# Substitutions in a minibinder against an XRE family transcriptional regulator

Target, an XRE family transcriptional regulator from Planctomycetota (possibly one domain): MSKPKRIANKFLPWIDARKKHRLTHMQVQMARELGLNPRRIGGYAGNEKDPDRLSPGEFIEALYFKQFRKAQPDVVQTIEQLAEMHEEKRAERISAKLAQAAPASPDASVDEELVDEELPPLGQTPSQTGSQS

Starting minibinder, 89 residues: SMEFPLRLLEAFGDGQKRVQEKLAREYREALNDPDASLEEKIRAGRKILAYIQILSDDSEFFRNLIRKAKTPEDFDRLEREADEWKARQ

Here is the predicted structure of the unmutated complex.
């Protein structure tokens, strides 16, 4: 396993729910589209100790079909894929902000202004020579 | 008979094949397993009815079927109730 990737906090409850309830990636996608709370997944189908209840995964698939009248989502993205996309968008915003903050050519304008032609000639300015350009 | 939940399940047919086929397979396996307890077989049958309840427009009917399904003799009686329900649909 590679080094841990940064995962935004909003995705962690879904990763926890998937692991706790042994959900497939498709079942997690369905649960998100249904608007279910990832922290409540274990209770929607009834008492967790009731041997007659559907498993969380089975319940999610049944409810999804009832609600949307289709057996599968059009697209299945894992929580890890969504987290990666989220971090990429965050990185793009940071990079764009840095590029926008970096002046395109302000130094060129400032350099022309640096000529210091405007120094008062009071007393004739030998010091404007030298190091000050 | 204890096979009636499987026949009801077919009435919901083309929709959700993956879970429907999984539950049907598990129930048939339990019914055919000489080492499976009677209670295990009954629970698998009630689980199919719980699935049907979620999909059904008449969830109160199926909730009552699940509640009543405690013995193989119950399944024989409930089969007749389910057949009457189908005739009204």
């Amino acid at each position: 396993m590679s080094k841990p990737k940064r995962i935004a906090n909003k995705f962690l409850p879904w990763i926890d729910a998937r692991k706790k309830h042994r959900l497939t990636h498709m079942q997690v996608q369905m649960a998100r589209e249904l608007g279910l709370n990832p922290r409540r997944i274990g209770g929607y189908a009834g008492n967790e100790k009731d041997p007659d209840r559907l498993s969380p995964g089975e319940f999610i698939e049944a409810l999804y079909f009832k609600q949307f009248r289709k057996a599968q989502p059009d697209v299945v993205q894992t929580i890890e894929q969504l987290a990666e996309m989220h971090e990429e968008k965050r990185a793009e915003r940071i990079s764009a902000k840095l590029a926008q903050a970096a002046p395109a050519s302000p130094d060129a304008s400032v350099d022309e202004e640096l000529v210091d032609e405007e120094l008062p000639p009071l007393g004739q300015t030998p010091s404007q020579t030298g190091s000050q350009s | 008979s204890m096979e009636f939940p499987l026949r009801l399940l077919e009435a919901f047919g083309d929709g959700q094949k993956r879970v429907q086929e999984k539950l049907a397979r598990e129930y048939r396996e339990a019914l055919n397993d000489p080492d499976a307890s009677l209670e295990e077989k009954i629970r698998a049958g009630r689980k199919i009815l719980a699935y049907i309840q979620i999909l059904s427009d008449d969830s109160e009917f199926f909730r009552n079927l699940i509640r009543k399904a405690k013995t193989p003799e119950d399944f024989d009686r409930l089969e007749r109730e389910a057949d009457e329900w189908k005739a009204r649909q």

The site combines a target loop (Pro51 to Ser55) with a helical stretch (Glu58 to Lys66). Binder Arg46 pairs with target Asp52, Lys22 and Lys47 with target Glu58, and Arg18 with target Glu61. Binder Tyr51 and Ile54 together cover a hydrophobic patch of target Leu54, Phe59 and Ala62.

All structures and effects here are computed predictions, with nothing measured in the lab. Each variant is built on and compared with the incumbent, the best design so far. Residues belong to the binder unless marked as the target's.

## Arg46 to Glu, Leu55 to Ala

Changing Arg46 to Glu and Leu55 to Ala gives a large predicted loss, with no reliable binding pose. Glu46 puts like charge where a salt bridge to target Asp52 stood, and Ala55 shortens a side chain grazing the target helix. Either could contribute.

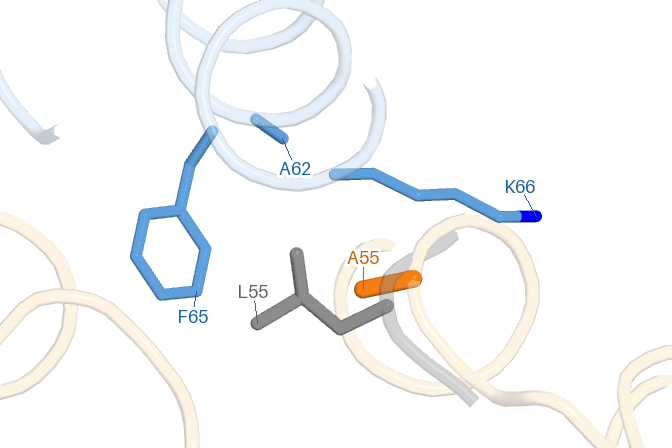
Leu55 to Ala, overlaid on the incumbent's pose, with the old side chain gray, the new orange, and target Ala62, Phe65 and Lys66 blue. Each close-up shows one of several predicted models, with close polar atoms joined by dashes; the text goes by what most predictions agree on, which may be fewer bonds.

## Val19 to Pro, Ile54 to Tyr

Val19 to Pro with Ile54 to Tyr is predicted to be deleterious. Tyr54 hydrogen-bonds to the backbone of target Ala45, but the binder shifts and the Arg18 and Lys22 salt bridges break. Proline may distort helix 2, or tyrosine's bulk may displace the binder.

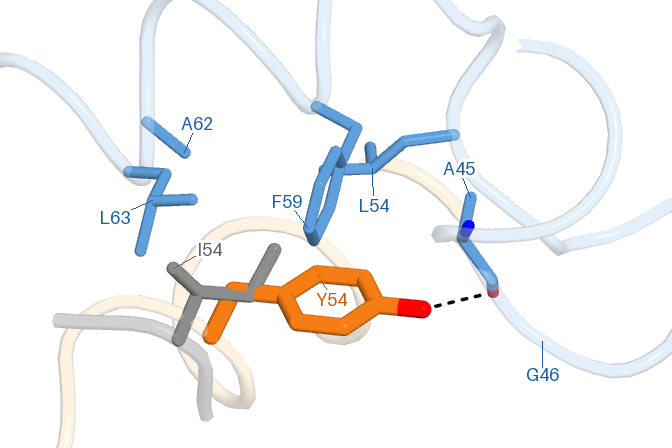
Ile54 to Tyr among target Ala45, Leu54, Phe59 and Ala62.

## Val19 to Ala, Ile54 to Arg

A large predicted loss follows Val19 to Ala and Ile54 to Arg. No dependable pose emerges. Arginine brings charge to the hydrophobic patch, while alanine probably gives up valine's packing against target Glu58 and Glu61.

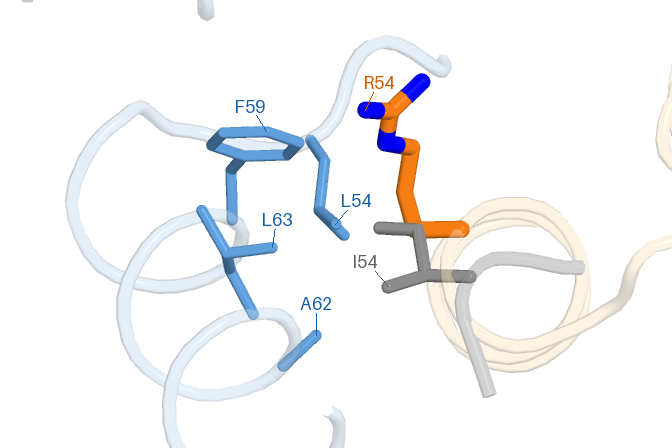
Ile54 to Arg beside target Leu54, Phe59, Ala62 and Leu63.

## Lys47 to His, Leu55 to Arg

Together, Lys47 to His and Leu55 to Arg are predicted to be strongly deleterious, leaving the binder's placement uncertain. Short, mostly uncharged histidine is unlikely to keep the bridge to target Glu58, and Arg55 may repel target Lys66.

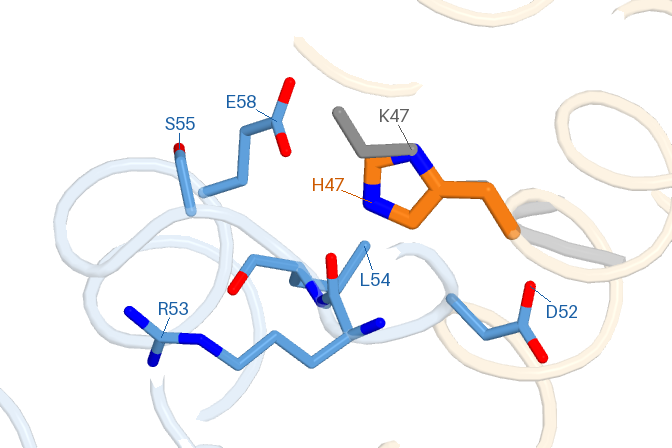
Lys47 to His, overlaid on the incumbent's pose near target Leu54 and Glu58.

## Gly15 to Ile, Arg43 to Glu, Leu55 to Ile

Combining Gly15 to Ile, Arg43 to Glu and Leu55 to Ile causes a large predicted loss, without a credible pose. Arg43 originally rests on target Pro51, so glutamate there may repel neighboring target Asp52. Replacing glycine could also strain the binder loop near target Phe65.

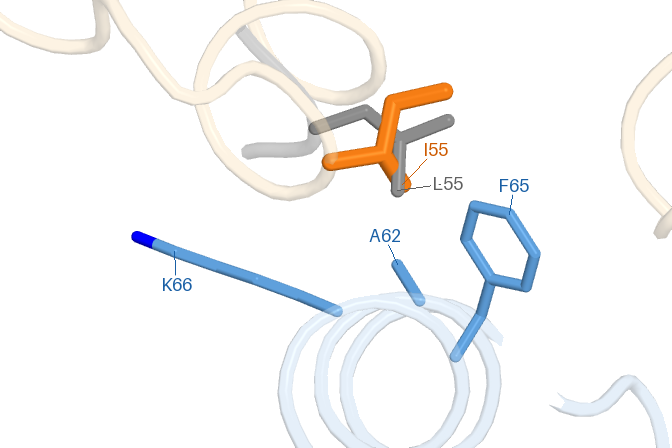
Leu55 to Ile with target Ala62, Phe65 and Lys66.

## Val19 to Ala, Lys22 to Glu, Leu23 to Asn

The variant with Val19 to Ala, Lys22 to Glu and Leu23 to Asn shows a large predicted loss and cannot be placed reliably. All three positions face target Glu58 from helix 2. The substitutions plausibly turn a salt bridge into repulsion while removing nonpolar surface around it.

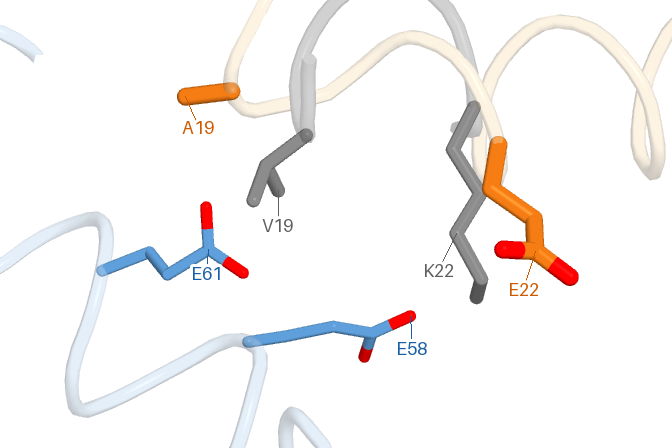
Val19 to Ala and Lys22 to Glu, overlaid on the incumbent's pose by target Glu58 and Glu61.

## Arg43 to Lys, Arg46 to Tyr

Arg43 to Lys plus Arg46 to Tyr is predicted to be strongly deleterious. The arginines originally meet target Pro51 and Asp52, whereas the variant has no trustworthy pose. Tyrosine cannot replace Arg46's salt bridge, a likely contributor.

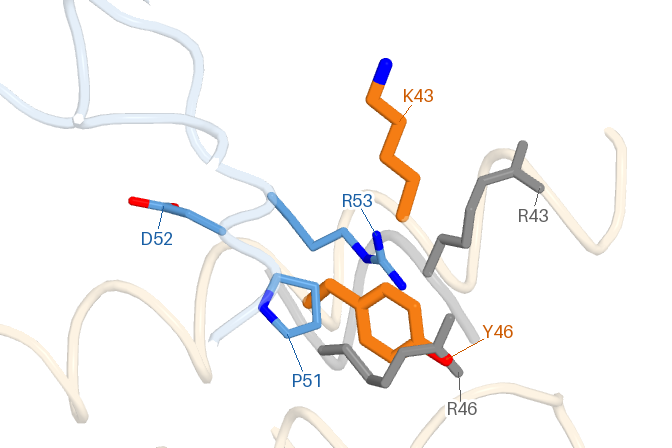
Arg46 to Tyr and Arg43 to Lys with target Pro51, Asp52 and Arg53.

## Lys22 to Glu, Ile54 to Leu

Pairing Lys22 to Glu with Ile54 to Leu brings a large predicted loss and an unresolved pose. Repulsion from target Glu58 is again plausible, although leucine's different branching may also fit the hydrophobic patch poorly.

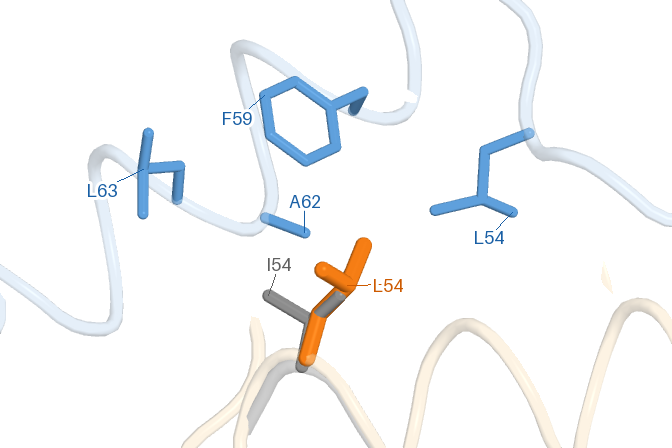
Ile54 to Leu, overlaid on the incumbent's pose against target Leu54, Phe59, Ala62 and Leu63.

## Val19 to Met, Lys22 to Arg

Val19 to Met with Lys22 to Arg is predicted to be neutral. Met19 still lies against target Glu58 and Glu61, and Arg22 keeps the bridge to target Glu58, so conserving the chemistry appears sufficient here. The starting design remains the incumbent.

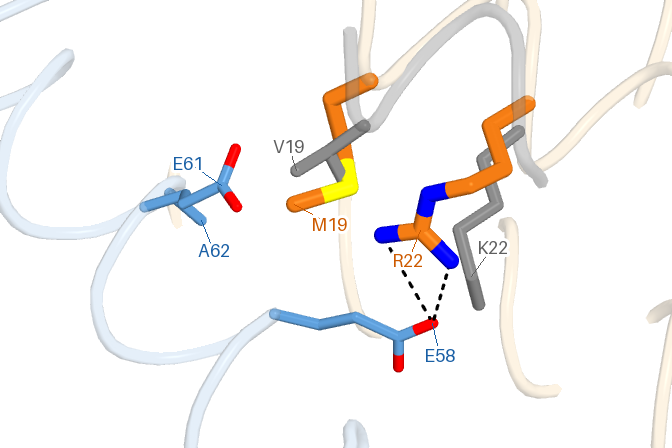
Val19 to Met and Lys22 to Arg near target Glu58, Glu61 and Ala62.

## Ala24 to Lys, Glu60 to Asp

Ala24 to Lys and Glu60 to Asp yield a predicted gain and are carried forward. Neither position, in helices 2 and 4 respectively, steadily touches the target before or after. Arg43 gains contact with target Asp52 and Ile54 with target Leu63, suggesting an indirect effect.

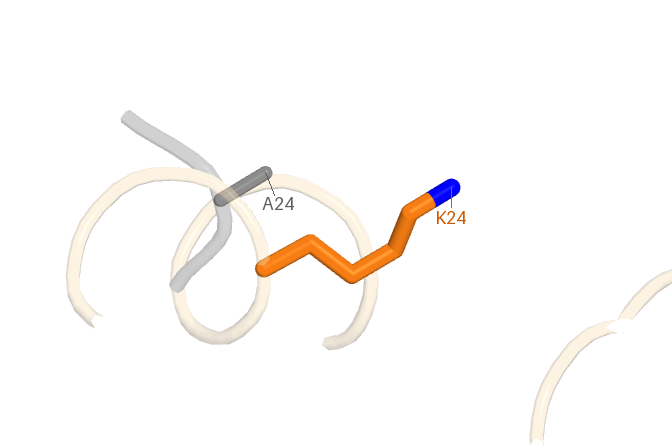
Ala24 to Lys, with no target residue close enough to draw.

## Glu10 to Ala, Lys47 to Arg, Ile48 to Val

The combination of Glu10 to Ala, Lys47 to Arg and Ile48 to Val is predicted to be beneficial and becomes the incumbent. Arg47 keeps the bridge to target Glu58, contacts target Asp52 and hydrogen-bonds to the backbone of target Arg53, while Ala50 takes over its packing against target Leu54. Arginine's broad charged group may tie the target loop and helix together. Positions 10 and 48 make no steady contact, but could contribute.

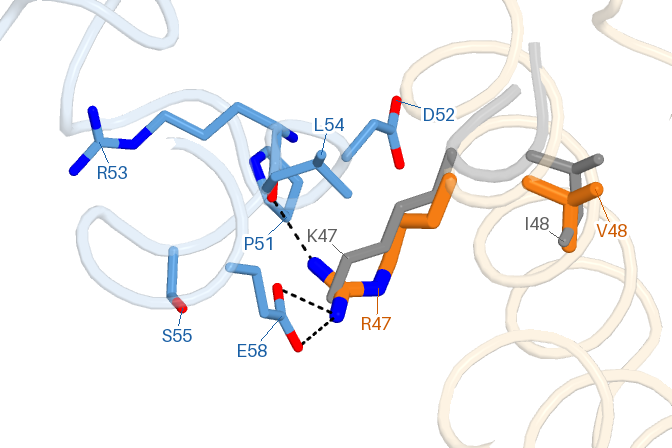
Lys47 to Arg and Ile48 to Val with target Asp52, Arg53, Leu54 and Glu58.

## Arg43 to Lys, Arg47 to Gln

Changing Arg43 to Lys and Arg47 to Gln produces a large predicted loss. Both still touch target Asp52, but their hydrogen bonds to the backbone of target Pro51 and Arg53 disappear, as does position 47's salt bridge. The hold on the target loop probably loosens.

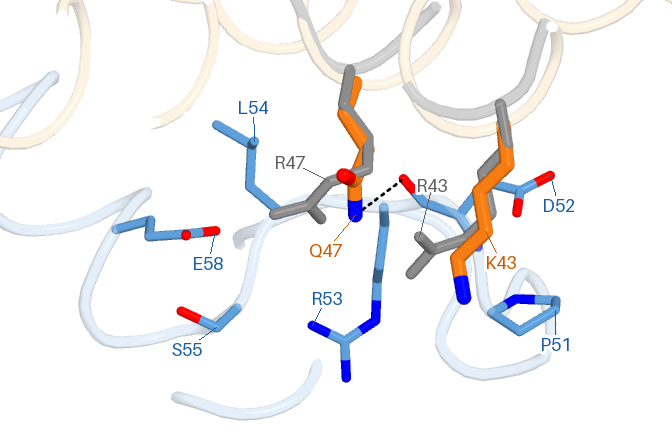
Arg47 to Gln and Arg43 to Lys near target Pro51, Asp52, Arg53 and Glu58.

## Gln16 to Pro, Ile52 to Leu

A predicted gain accompanies Gln16 to Pro and Ile52 to Leu, and both are kept. Like glutamine, Pro16 rests against target Phe65, while position 52 still lacks steady contact. Asp14 now also meets target Phe65, and target Lys66 gains packing from Leu55 and a salt bridge from Asp57. Proline may stiffen its loop in a useful shape.

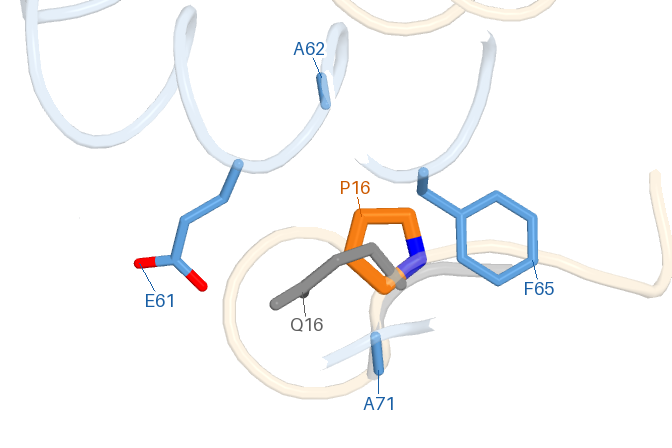
Gln16 to Pro beside target Glu61, Ala62, Phe65 and Ala71.

## Arg47 to Leu, Ile54 to Phe

Arg47 to Leu with Ile54 to Phe is predicted to be strongly deleterious. Leu47 lies along the target loop without arginine's polar bonds. Phe54 keeps isoleucine's contacts and adds target Lys66, but Leu23 and Ala50 leave target Leu54. The new packing apparently fails to compensate.

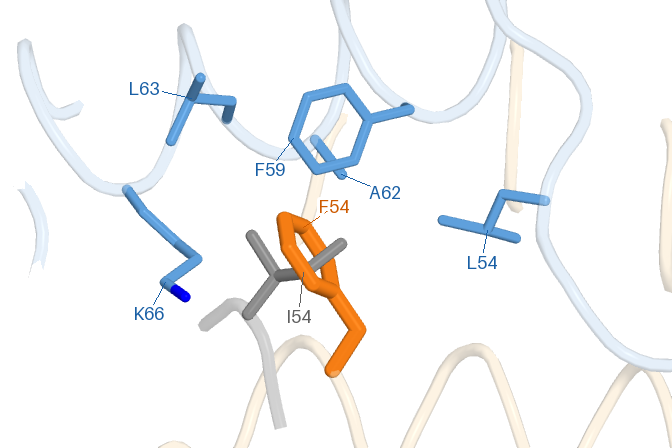
Ile54 to Phe among target Leu54, Phe59, Ala62, Leu63 and Lys66.

## Arg43 to Ala, Leu55 to Val

The predicted effect of Arg43 to Ala and Leu55 to Val is neutral, and neither is kept. Ala43 still touches target Pro51 and Asp52, while Val55 retains target Ala62 but loses target Lys66. Arg47 trades its salt bridge and hydrogen bond for a bond to the backbone of target Pro51, suggesting that this particular bridge is dispensable.

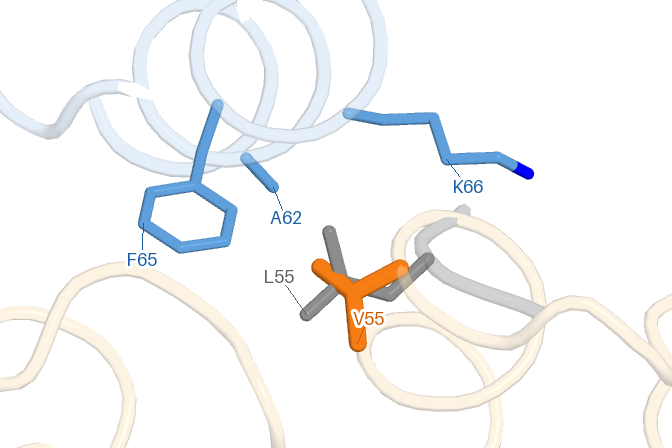
Leu55 to Val near target Ala62, Phe65 and Lys66.

## Val19 to Ile, Ser56 to Asp, Phe62 to Leu

Val19 to Ile, Ser56 to Asp and Phe62 to Leu together give a large predicted loss. Ile19 preserves valine's contacts, but Asp56 lacks serine's backbone hydrogen bond to target Lys66, and Ala50 leaves target Leu54. Position 62 has no steady target contact either way, though leucine might disturb the binder's fold.

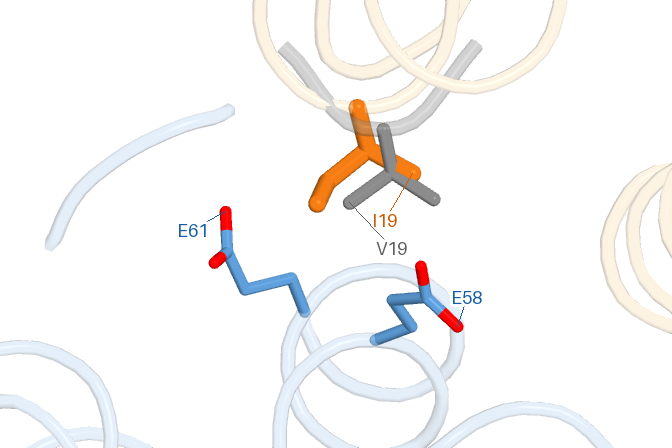
Val19 to Ile against target Glu58 and Glu61.

## The final design

The best design arises from the variant adding Gln16 to Pro and Ile52 to Leu. It also carries Glu10 to Ala, Ala24 to Lys, Lys47 to Arg, Ile48 to Val and Glu60 to Asp, and shows a large predicted gain over the start, with a confidently modelled interface.

Final sequence: SMEFPLRLLAAFGDGPKRVQEKLKREYREALNDPDASLEEKIRAGRRVLAYLQILSDDSDFFRNLIRKAKTPEDFDRLEREADEWKARQ

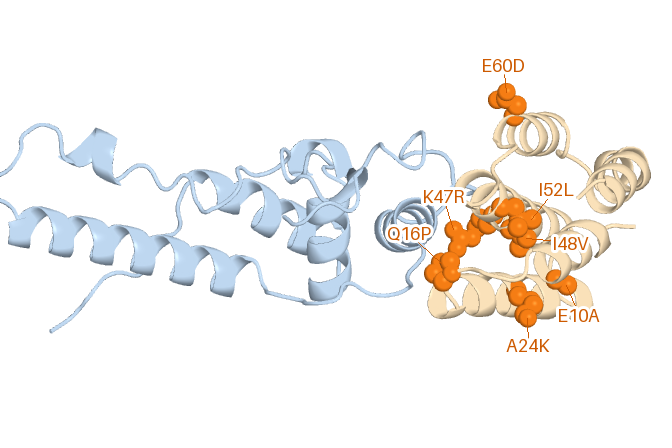
The final complex, with the target pale blue, the binder pale orange and substituted side chains as orange spheres.

## What this target wants from a binder

Every variant combines substitutions, so preferences at single positions are inferences. The predictions favor positive side chains facing the target's acids: Arg18 at target Glu61, Lys or Arg at position 22 by target Glu58, Arg46 at target Asp52, and Arg47 between the target loop and helix.

They also favor nonpolar cover for target Leu54, Phe59, Ala62 and Leu63, supplied by Leu23, Ala50, Tyr51 and Ile54. At the rim, Pro16 meets target Phe65, while Leu55, the Ser56 backbone and Asp57 engage target Lys66. Met19, Ala43 and Val55 are tolerated in the combinations tried.

The predictions disfavor variants that put acids at positions 22, 43, 46 or 56, remove the positive side chain at 46 or 47, place Ala or Pro at 19, or replace Ile54 with leucine, arginine or an aromatic residue.